Mutations in an antibody Fv against a ribonuclease P protein

Target, the ribonuclease P protein component from the Microgenomates group: MLPSDRTLKATEYDKVKKLGKVYQSNSFQLLINDRKDKNLTKFGFIISNNVDKLAVHRNRVKRAMRESARQTMFSIPNGMDMIFIAKQNIVKMTTDEIMKEMKEYLLNTRFN

Starting Fv: VH: DVQLQESGPSLVKPSQTLSLTCSVTGDPIAAGGLSWIRKFPGNRLEYMGYVGYRGSTYYNPSLKSRISITRDTSKNQYYLDLNSVTTEDTATYYCANVAMNYWGQGTLVTVSA VL: DIVLTQSPATLSVTPGNSVSLSCRASQSIDFLLHWYQQKSHESPRLLIKYRDILESGIPSRFRGRGRGTRFRLSINSVETEDFGMYFCQQTFSSGQTFGGGTKLEIK

Residues were numbered sequentially along each chain, not by an antibody scheme, with H: and L: marking the binder's heavy and light chains and target residues left unprefixed. The heavy chain lay against the strand around V22 and Q24 and reached Y105, N108 and T109. The light chain covered the hydrophobic strand residues L31, I46 and I85, along with K17, K18, N50, V51 and Q88 in helices. All structures and binding changes were computed predictions, not lab measurements.

The first variant was H:Y50->G/H:Y53->V/L:S94->E. In CDR-H2, H:Y50 had rested on Q24 and hydrogen-bonded to K87 and the S25 backbone, while H:Y53 lay against T109. L:S94 had grazed N26 and K87. Next to the starting design, the variant was predicted to bind far worse, and it was dropped. It had no reliable pose to inspect. Removing the well-connected H:Y50 side chain was a plausible cause, though not an isolated one.

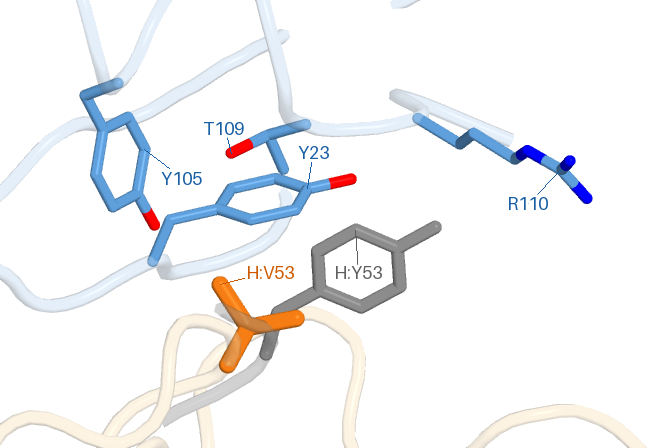
H:Y53->V near Y23, Y105 and T109, with the old side chain gray, the new one orange and target residues blue. Throughout, dashed lines are the polar contacts of just the one model drawn; a bond that most other predictions lack is treated as absent in the text.

In H:G32->Y/L:F31->S/L:Y50->D, the glycine had only skimmed V22, Y23 and Q24. L:F31 had packed against K17, I46 and I85, and L:Y50 against K17 and L31, with a hydrogen bond to Q29. It seemed from the prediction that this variant bound much less strongly than the start, which remained the working design. No dependable pose emerged. Trading two aromatic rings for small polar groups may have uncovered the hydrophobic patch.

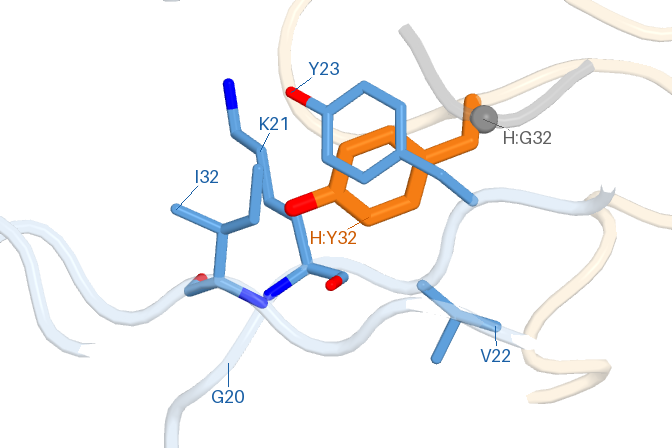
H:G32->Y beside K21, V22 and Y23.

H:V98->I/L:D30->Q/L:F31->L changed the valine on Q24, the aspartate on S48 and the ring over K17, I46 and I85. Taken together, the mutations appeared to disfavor predicted binding strongly and were discarded. The complex could not be placed with confidence, so contacts offered no explanation, although leucine may have been a poor substitute for a broad, flat ring.

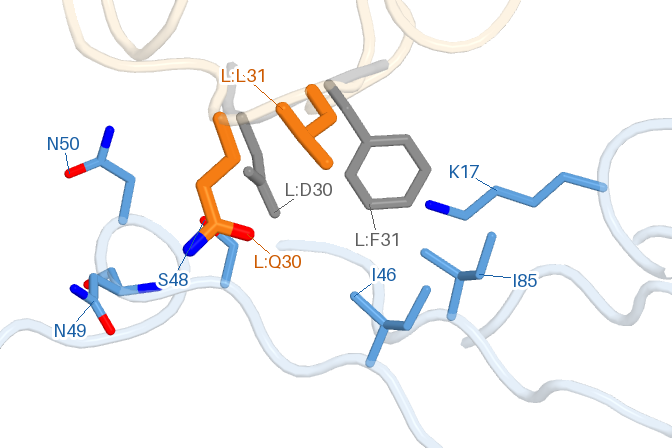
L:D30->Q/L:F31->L with K17, I46, S48 and I85.

H:G32->D changed only the CDR-H1 glycine that skimmed V22, Y23 and Q24. Next to the working design, the variant was predicted to bind better, and it was carried forward. The aspartate hydrogen-bonded to the V22 backbone and sat against V22 and Y23. A short polar side chain probably suited this spot because it could reach a backbone group on the strand that glycine had left unused.

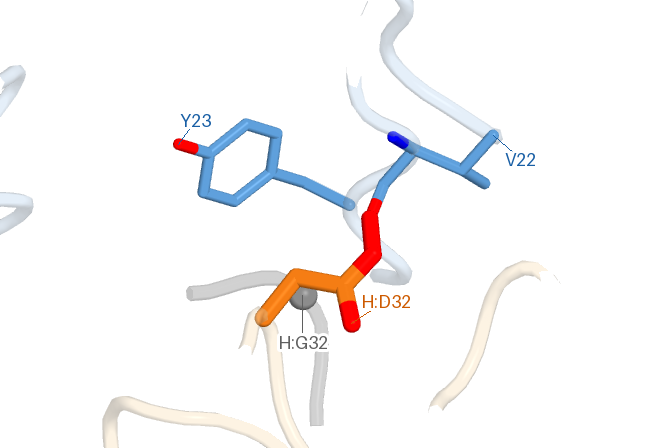
H:G32->D with V22 and Y23.

Next came H:Y53->R/L:F31->L/L:T91->W. H:Y53 by then only brushed R110, L:F31 still covered K17, I46 and I85, and L:T91 lightly touched Q29. The modelled variant seemed to bind less strongly than the working design and was set aside. H:R53 hydrogen-bonded to T109 and the N108 backbone, while H:R54 lost its own bond to that backbone. L:W91 reached Q24, but L:L31 kept only a faint contact with K17. The added contacts apparently did not repay the lost hydrophobic packing.

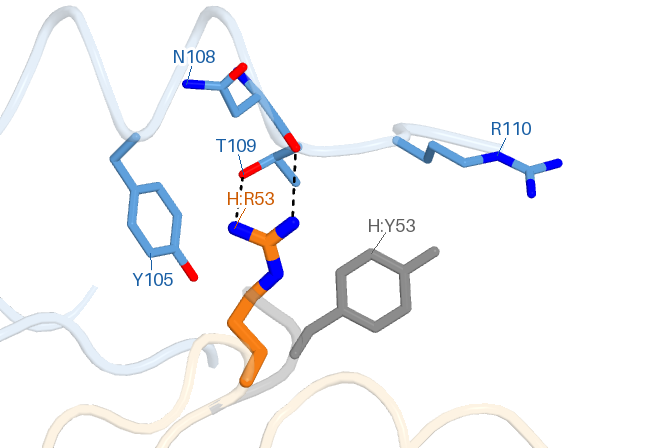
H:Y53->R among Y105, N108, T109 and R110.

L:Y50->H replaced the CDR-L2 tyrosine that lay against K17 and L31 and bonded to Q29. Taken on its own, the mutation appeared to disfavor computed binding heavily, so tyrosine stayed. No trustworthy pose was obtained. Histidine, being shorter and more polar, probably could not both cover L31 and reach Q29.

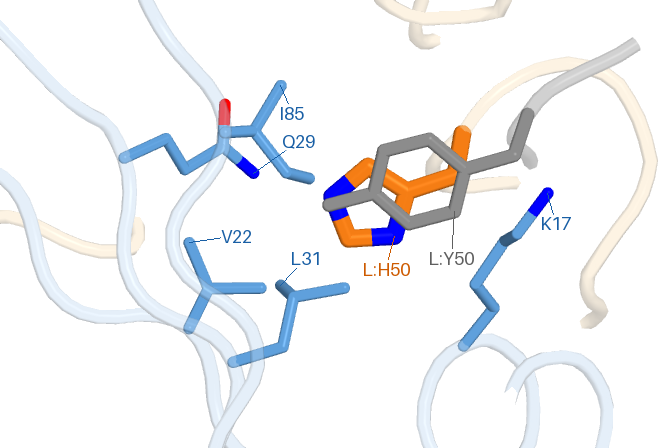
L:Y50->H with K17, Q29 and L31.

L:L32->Y altered the CDR-L1 leucine resting on I85. Against the working design, the variant was predicted to bind far worse and was rejected. Its placement was too uncertain to read contacts from. The space over I85 may have been too tight for a long, rigid ring with a polar tip.

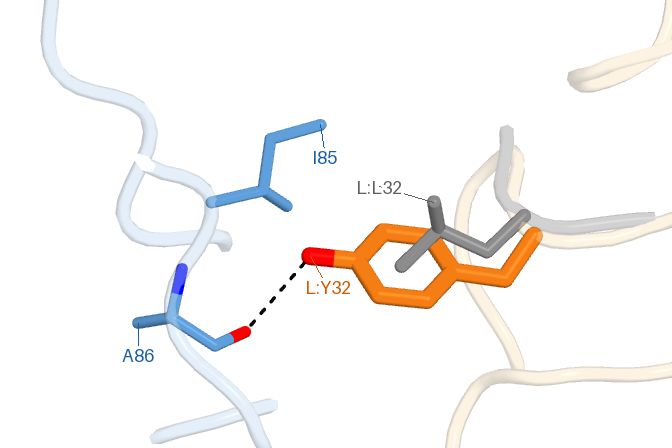
L:L32->Y beside I85 and A86.

In H:Y53->R/L:I53->T/L:S56->T, the tyrosine had grazed R110, the isoleucine had leaned on K17 and K18, and the serine had just reached K18. In the prediction, the variant seemed to bind much less strongly than the working design, which was retained. There was no reliable pose. Lysine side chains offer long hydrocarbon stems, and threonine may have covered them less well than L:I53, but the three mutations could not be separated.

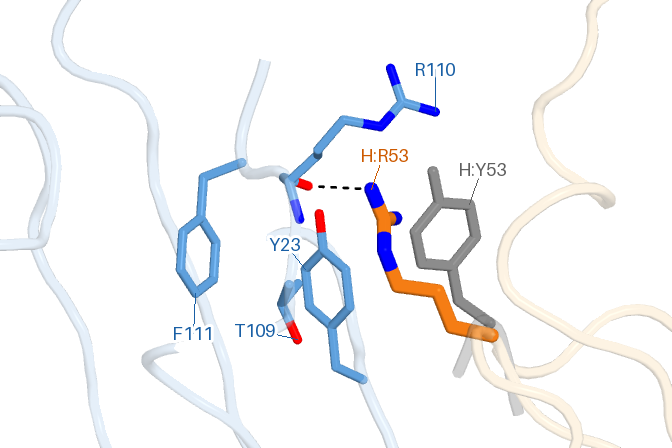
H:Y53->R with Y23, T109, R110 and F111.

H:G33->Q added a side chain at a CDR-H1 position with no steady target contact. Taken on its own, it appeared to favor predicted binding, and it joined the working design. The glutamine hydrogen-bonded to the Q24 backbone. Nearby, H:A31 settled against Y23, and H:Y53 against Y105 and N108. As with H:D32, a polar side chain had found the strand's backbone, which probably seated the heavy-chain loops more closely.

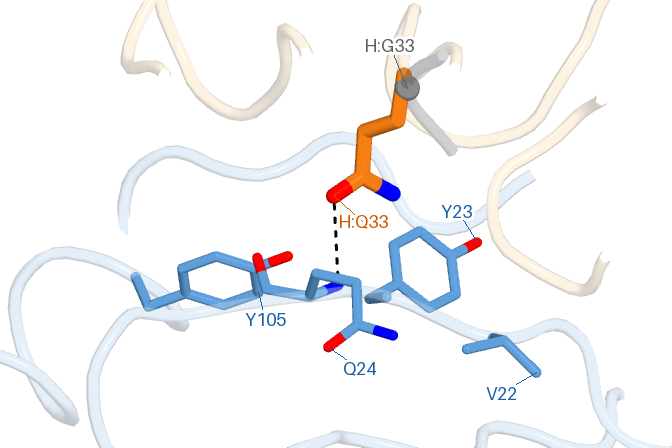
H:G33->Q with V22, Y23, Q24 and Y105.

H:I29->S/H:G52->S/H:Y53->A changed two residues without steady contacts and the tyrosine, which now touched Y105, N108 and T109 and bonded to N108 and the E104 backbone. Next to the working design, the variant was predicted to bind better, and all three mutations were kept. H:S29 touched N112 and bonded to K21 through its own backbone, H:S52 grazed Q24, and H:A53 sat on Y23, which H:A31 left. H:D32 gained a salt bridge with K21, and H:R54 packed against Y105. The tyrosine's contacts had proved dispensable here, perhaps because the combination let both loops fit the strand better.

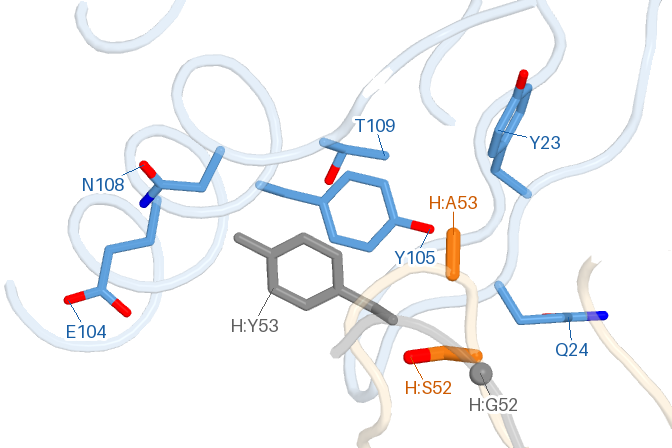
H:G52->S/H:Y53->A among Y23, Q24, Y105 and N108.

In H:A99->T/L:L32->I/L:F92->Y, the alanine had touched V22 and the leucine I85. L:F92 had covered N50, V51 and Q88 and shared a backbone-to-backbone hydrogen bond with Q88. The modelled variant seemed to bind about as strongly as the working design and was not adopted. H:T99 and L:Y92 bonded to the backbones of V22 and V51, respectively. However, L:I32 only grazed Q29 and I85, L:F31 left I85 as L:Y50 reached it, and H:Y50 lost its bonds to S25 and K87. Gains and losses may have cancelled.

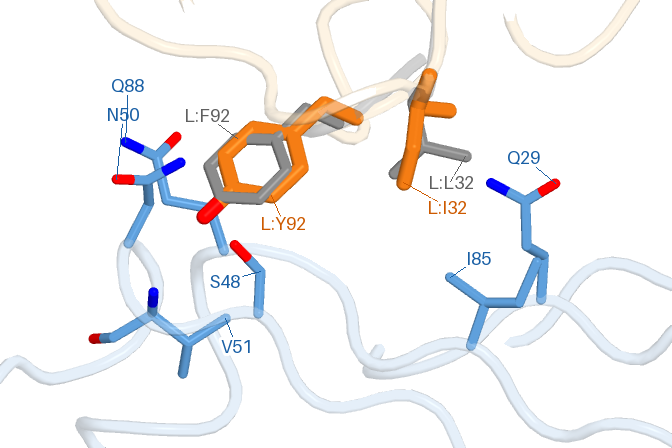
L:L32->I/L:F92->Y with Q29, V51, I85 and Q88.

H:S29->Q lengthened the residue that touched N112 and bonded to K21. Next to the working design, the variant was expected to bind about equally well, and serine stayed. Glutamine made the same contacts. The bond to K21 came from the binder's backbone, which probably explained why this exchange of polar side chains mattered so little.

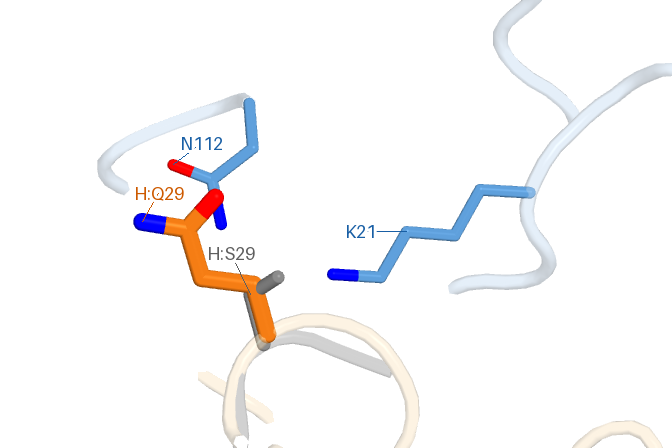
H:S29->Q with K21 and N112.

L:Y50->L returned to the tyrosine on K17, L31 and Q29. Taken alone, the mutation appeared to disfavor predicted binding and was dropped. Leucine held on to K17 but lost L31 and the bond to Q29. Elsewhere, L:D30 shifted from S48 to N50, and the bonds from H:Y50 to K87 and from L:L54 to K18 disappeared. Together with the histidine result, this suggested that the site needed tyrosine's combination of a large ring and a far-reaching hydroxyl.

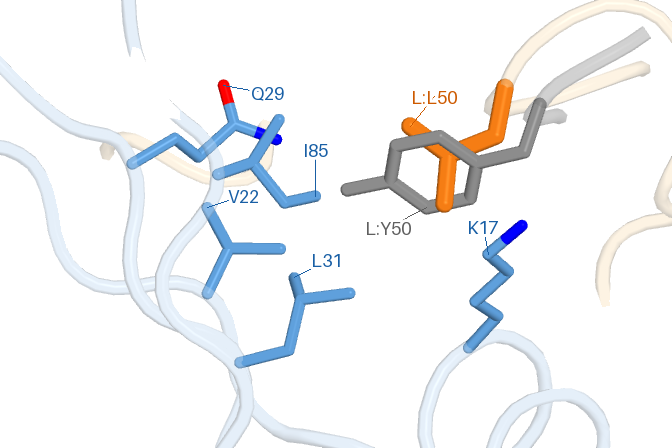
L:Y50->L with K17, Q29 and L31.

In H:Q33->E/H:R54->S/L:R51->A, the glutamine had rested on Y23 and bonded to the V22 and Q24 backbones. H:R54 had lain along Y105 and N108, and L:R51 had no steady contact. It seemed from the prediction that the variant bound less strongly than the working design, so it was not kept. H:E33 retained Y23 and Q24 and bonded to Y105, but lost V22, while H:S54 touched only Y105. H:Y50 also lost its bond to K87, and L:Y50 its packing on K17. Serine's short reach and glutamate's lack of a side-chain hydrogen-bond donor could each have contributed.

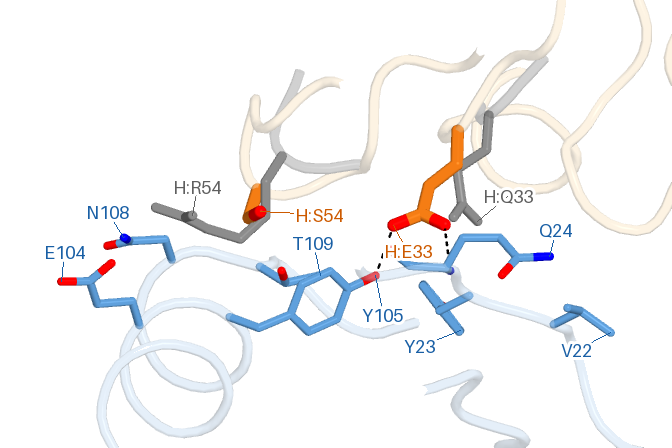
H:Q33->E/H:R54->S among V22, Y23, Q24, Y105 and N108.

H:Q33->E/H:L34->G/H:A99->G changed the same strand-binding glutamine, a leucine without steady contact and the alanine on V22. Taken together, the mutations appeared neutral for predicted binding, and the working design stood. H:E33 only skimmed K21, V22 and Y23, and H:G99 grazed V22. K21 lost its links to H:S29 and H:D32, though H:S29 gained a bond to N112. These thinner contacts did not explain the tie. Still, glutamate was tolerated here, which hinted that the arginine replacements had contributed to the preceding loss.

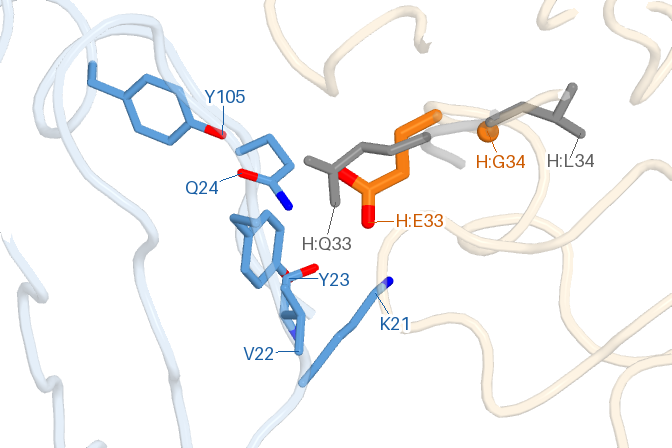
H:Q33->E/H:L34->G with K21, V22, Y23 and Q24.

H:S29->V/H:Y50->N/L:F92->S replaced the serine at K21 and N112, the tyrosine spanning Q24, S25 and K87, and the ring over N50, V51 and Q88. Next to the working design, the variant was predicted to bind worse and was discarded. H:N50 made no steady contact, H:V29 kept only N112, and the H:D32 salt bridge was lost, as were H:Q33's bond to V22 and H:A53's contact with Y23. L:S92 and the L:S28 backbone both bonded to N50 and Q88. Those additions apparently could not offset a looser heavy chain, consistent with the earlier variant lacking H:Y50.

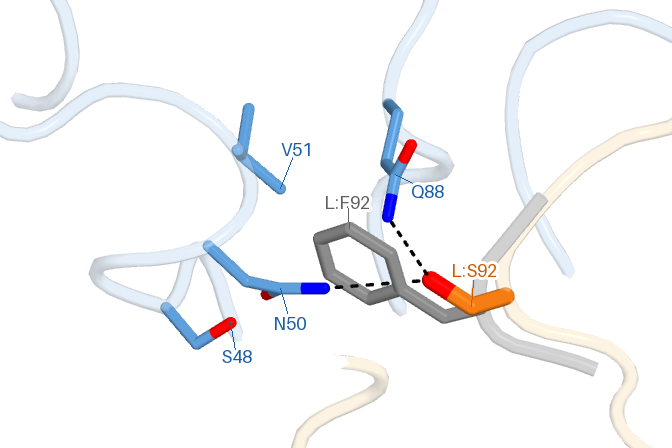
L:F92->S with S48, N50, V51 and Q88.

In H:A31->V/H:A99->G/L:F92->L, H:A31 had no steady contact, H:A99 had touched V22, and L:F92 had covered N50, V51 and Q88. The modelled variant seemed to bind more strongly than the working design and replaced it. H:V31 still made no steady contact, and H:G99 only brushed V22. L:L92 kept the packing and backbone bond with Q88 but gave up N50 and V51, and L:D30 lost a hydrogen bond to S48. The contacts did not account for the gain, and no single mutation could be credited.

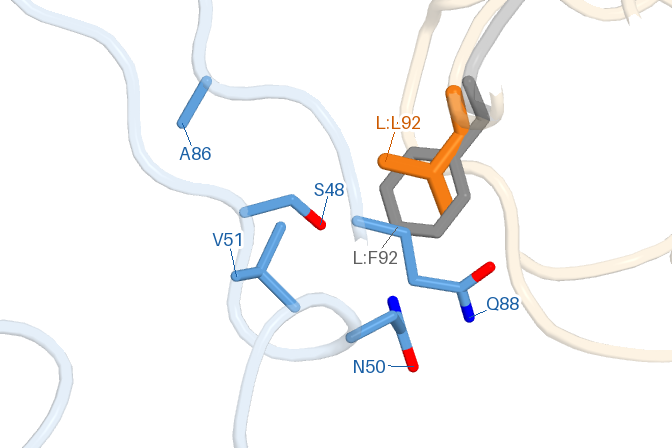
L:F92->L with N50, V51, A86 and Q88.

That variant was the best overall, with a confidently modelled interface and far better predicted binding than the start. It carried H:I29->S/H:A31->V/H:G32->D/H:G33->Q/H:G52->S/H:Y53->A/H:A99->G/L:F92->L.

Final Fv: VH: DVQLQESGPSLVKPSQTLSLTCSVTGDPSAVDQLSWIRKFPGNRLEYMGYVSARGSTYYNPSLKSRISITRDTSKNQYYLDLNSVTTEDTATYYCANVGMNYWGQGTLVTVSA VL: DIVLTQSPATLSVTPGNSVSLSCRASQSIDFLLHWYQQKSHESPRLLIKYRDILESGIPSRFRGRGRGTRFRLSINSVETEDFGMYFCQQTLSSGQTFGGGTKLEIK

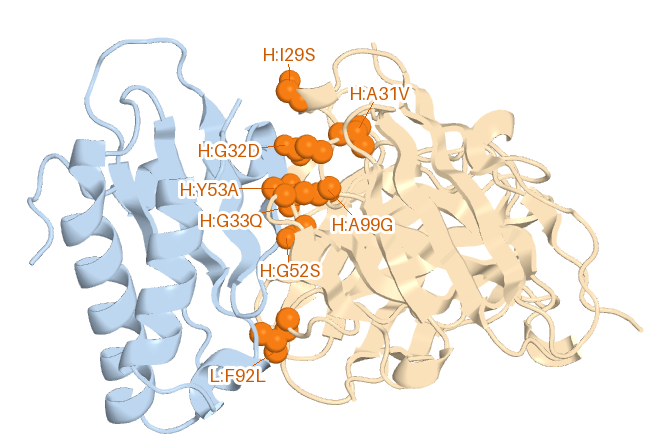
The whole final complex, with the target pale blue, the binder pale orange and side chains that differ from the start as orange spheres.

On the heavy chain, the predictions favored polar side chains facing the strand from K21 to Q24. H:D32, which ended in a salt bridge with K21, and H:Q33, which bonded to the strand's backbone, each helped as a single mutation. Evidence from combined mutations also supported keeping H:Y50 across Q24, S25 and K87, and the long H:R54 at Y105 and N108. Small residues at H:29, H:52, H:53 and H:99, and leucine against Q88 at L:92, were favored only as parts of combinations.

On the light chain, the predictions favored preserving the cover over K17, L31, I46 and I85: tyrosine at L:50 with its bond to Q29, an aliphatic residue of leucine's size at L:32, and probably phenylalanine at L:31, with a hydrophobic L:53 along K17 and K18. They argued against histidine or leucine at L:50, tyrosine at L:32 and, less directly, smaller residues at L:31 or H:50. New hydrogen bonds elsewhere brought no predicted gain in variants where L:F31, L:Y50 or H:Y50 lost contacts.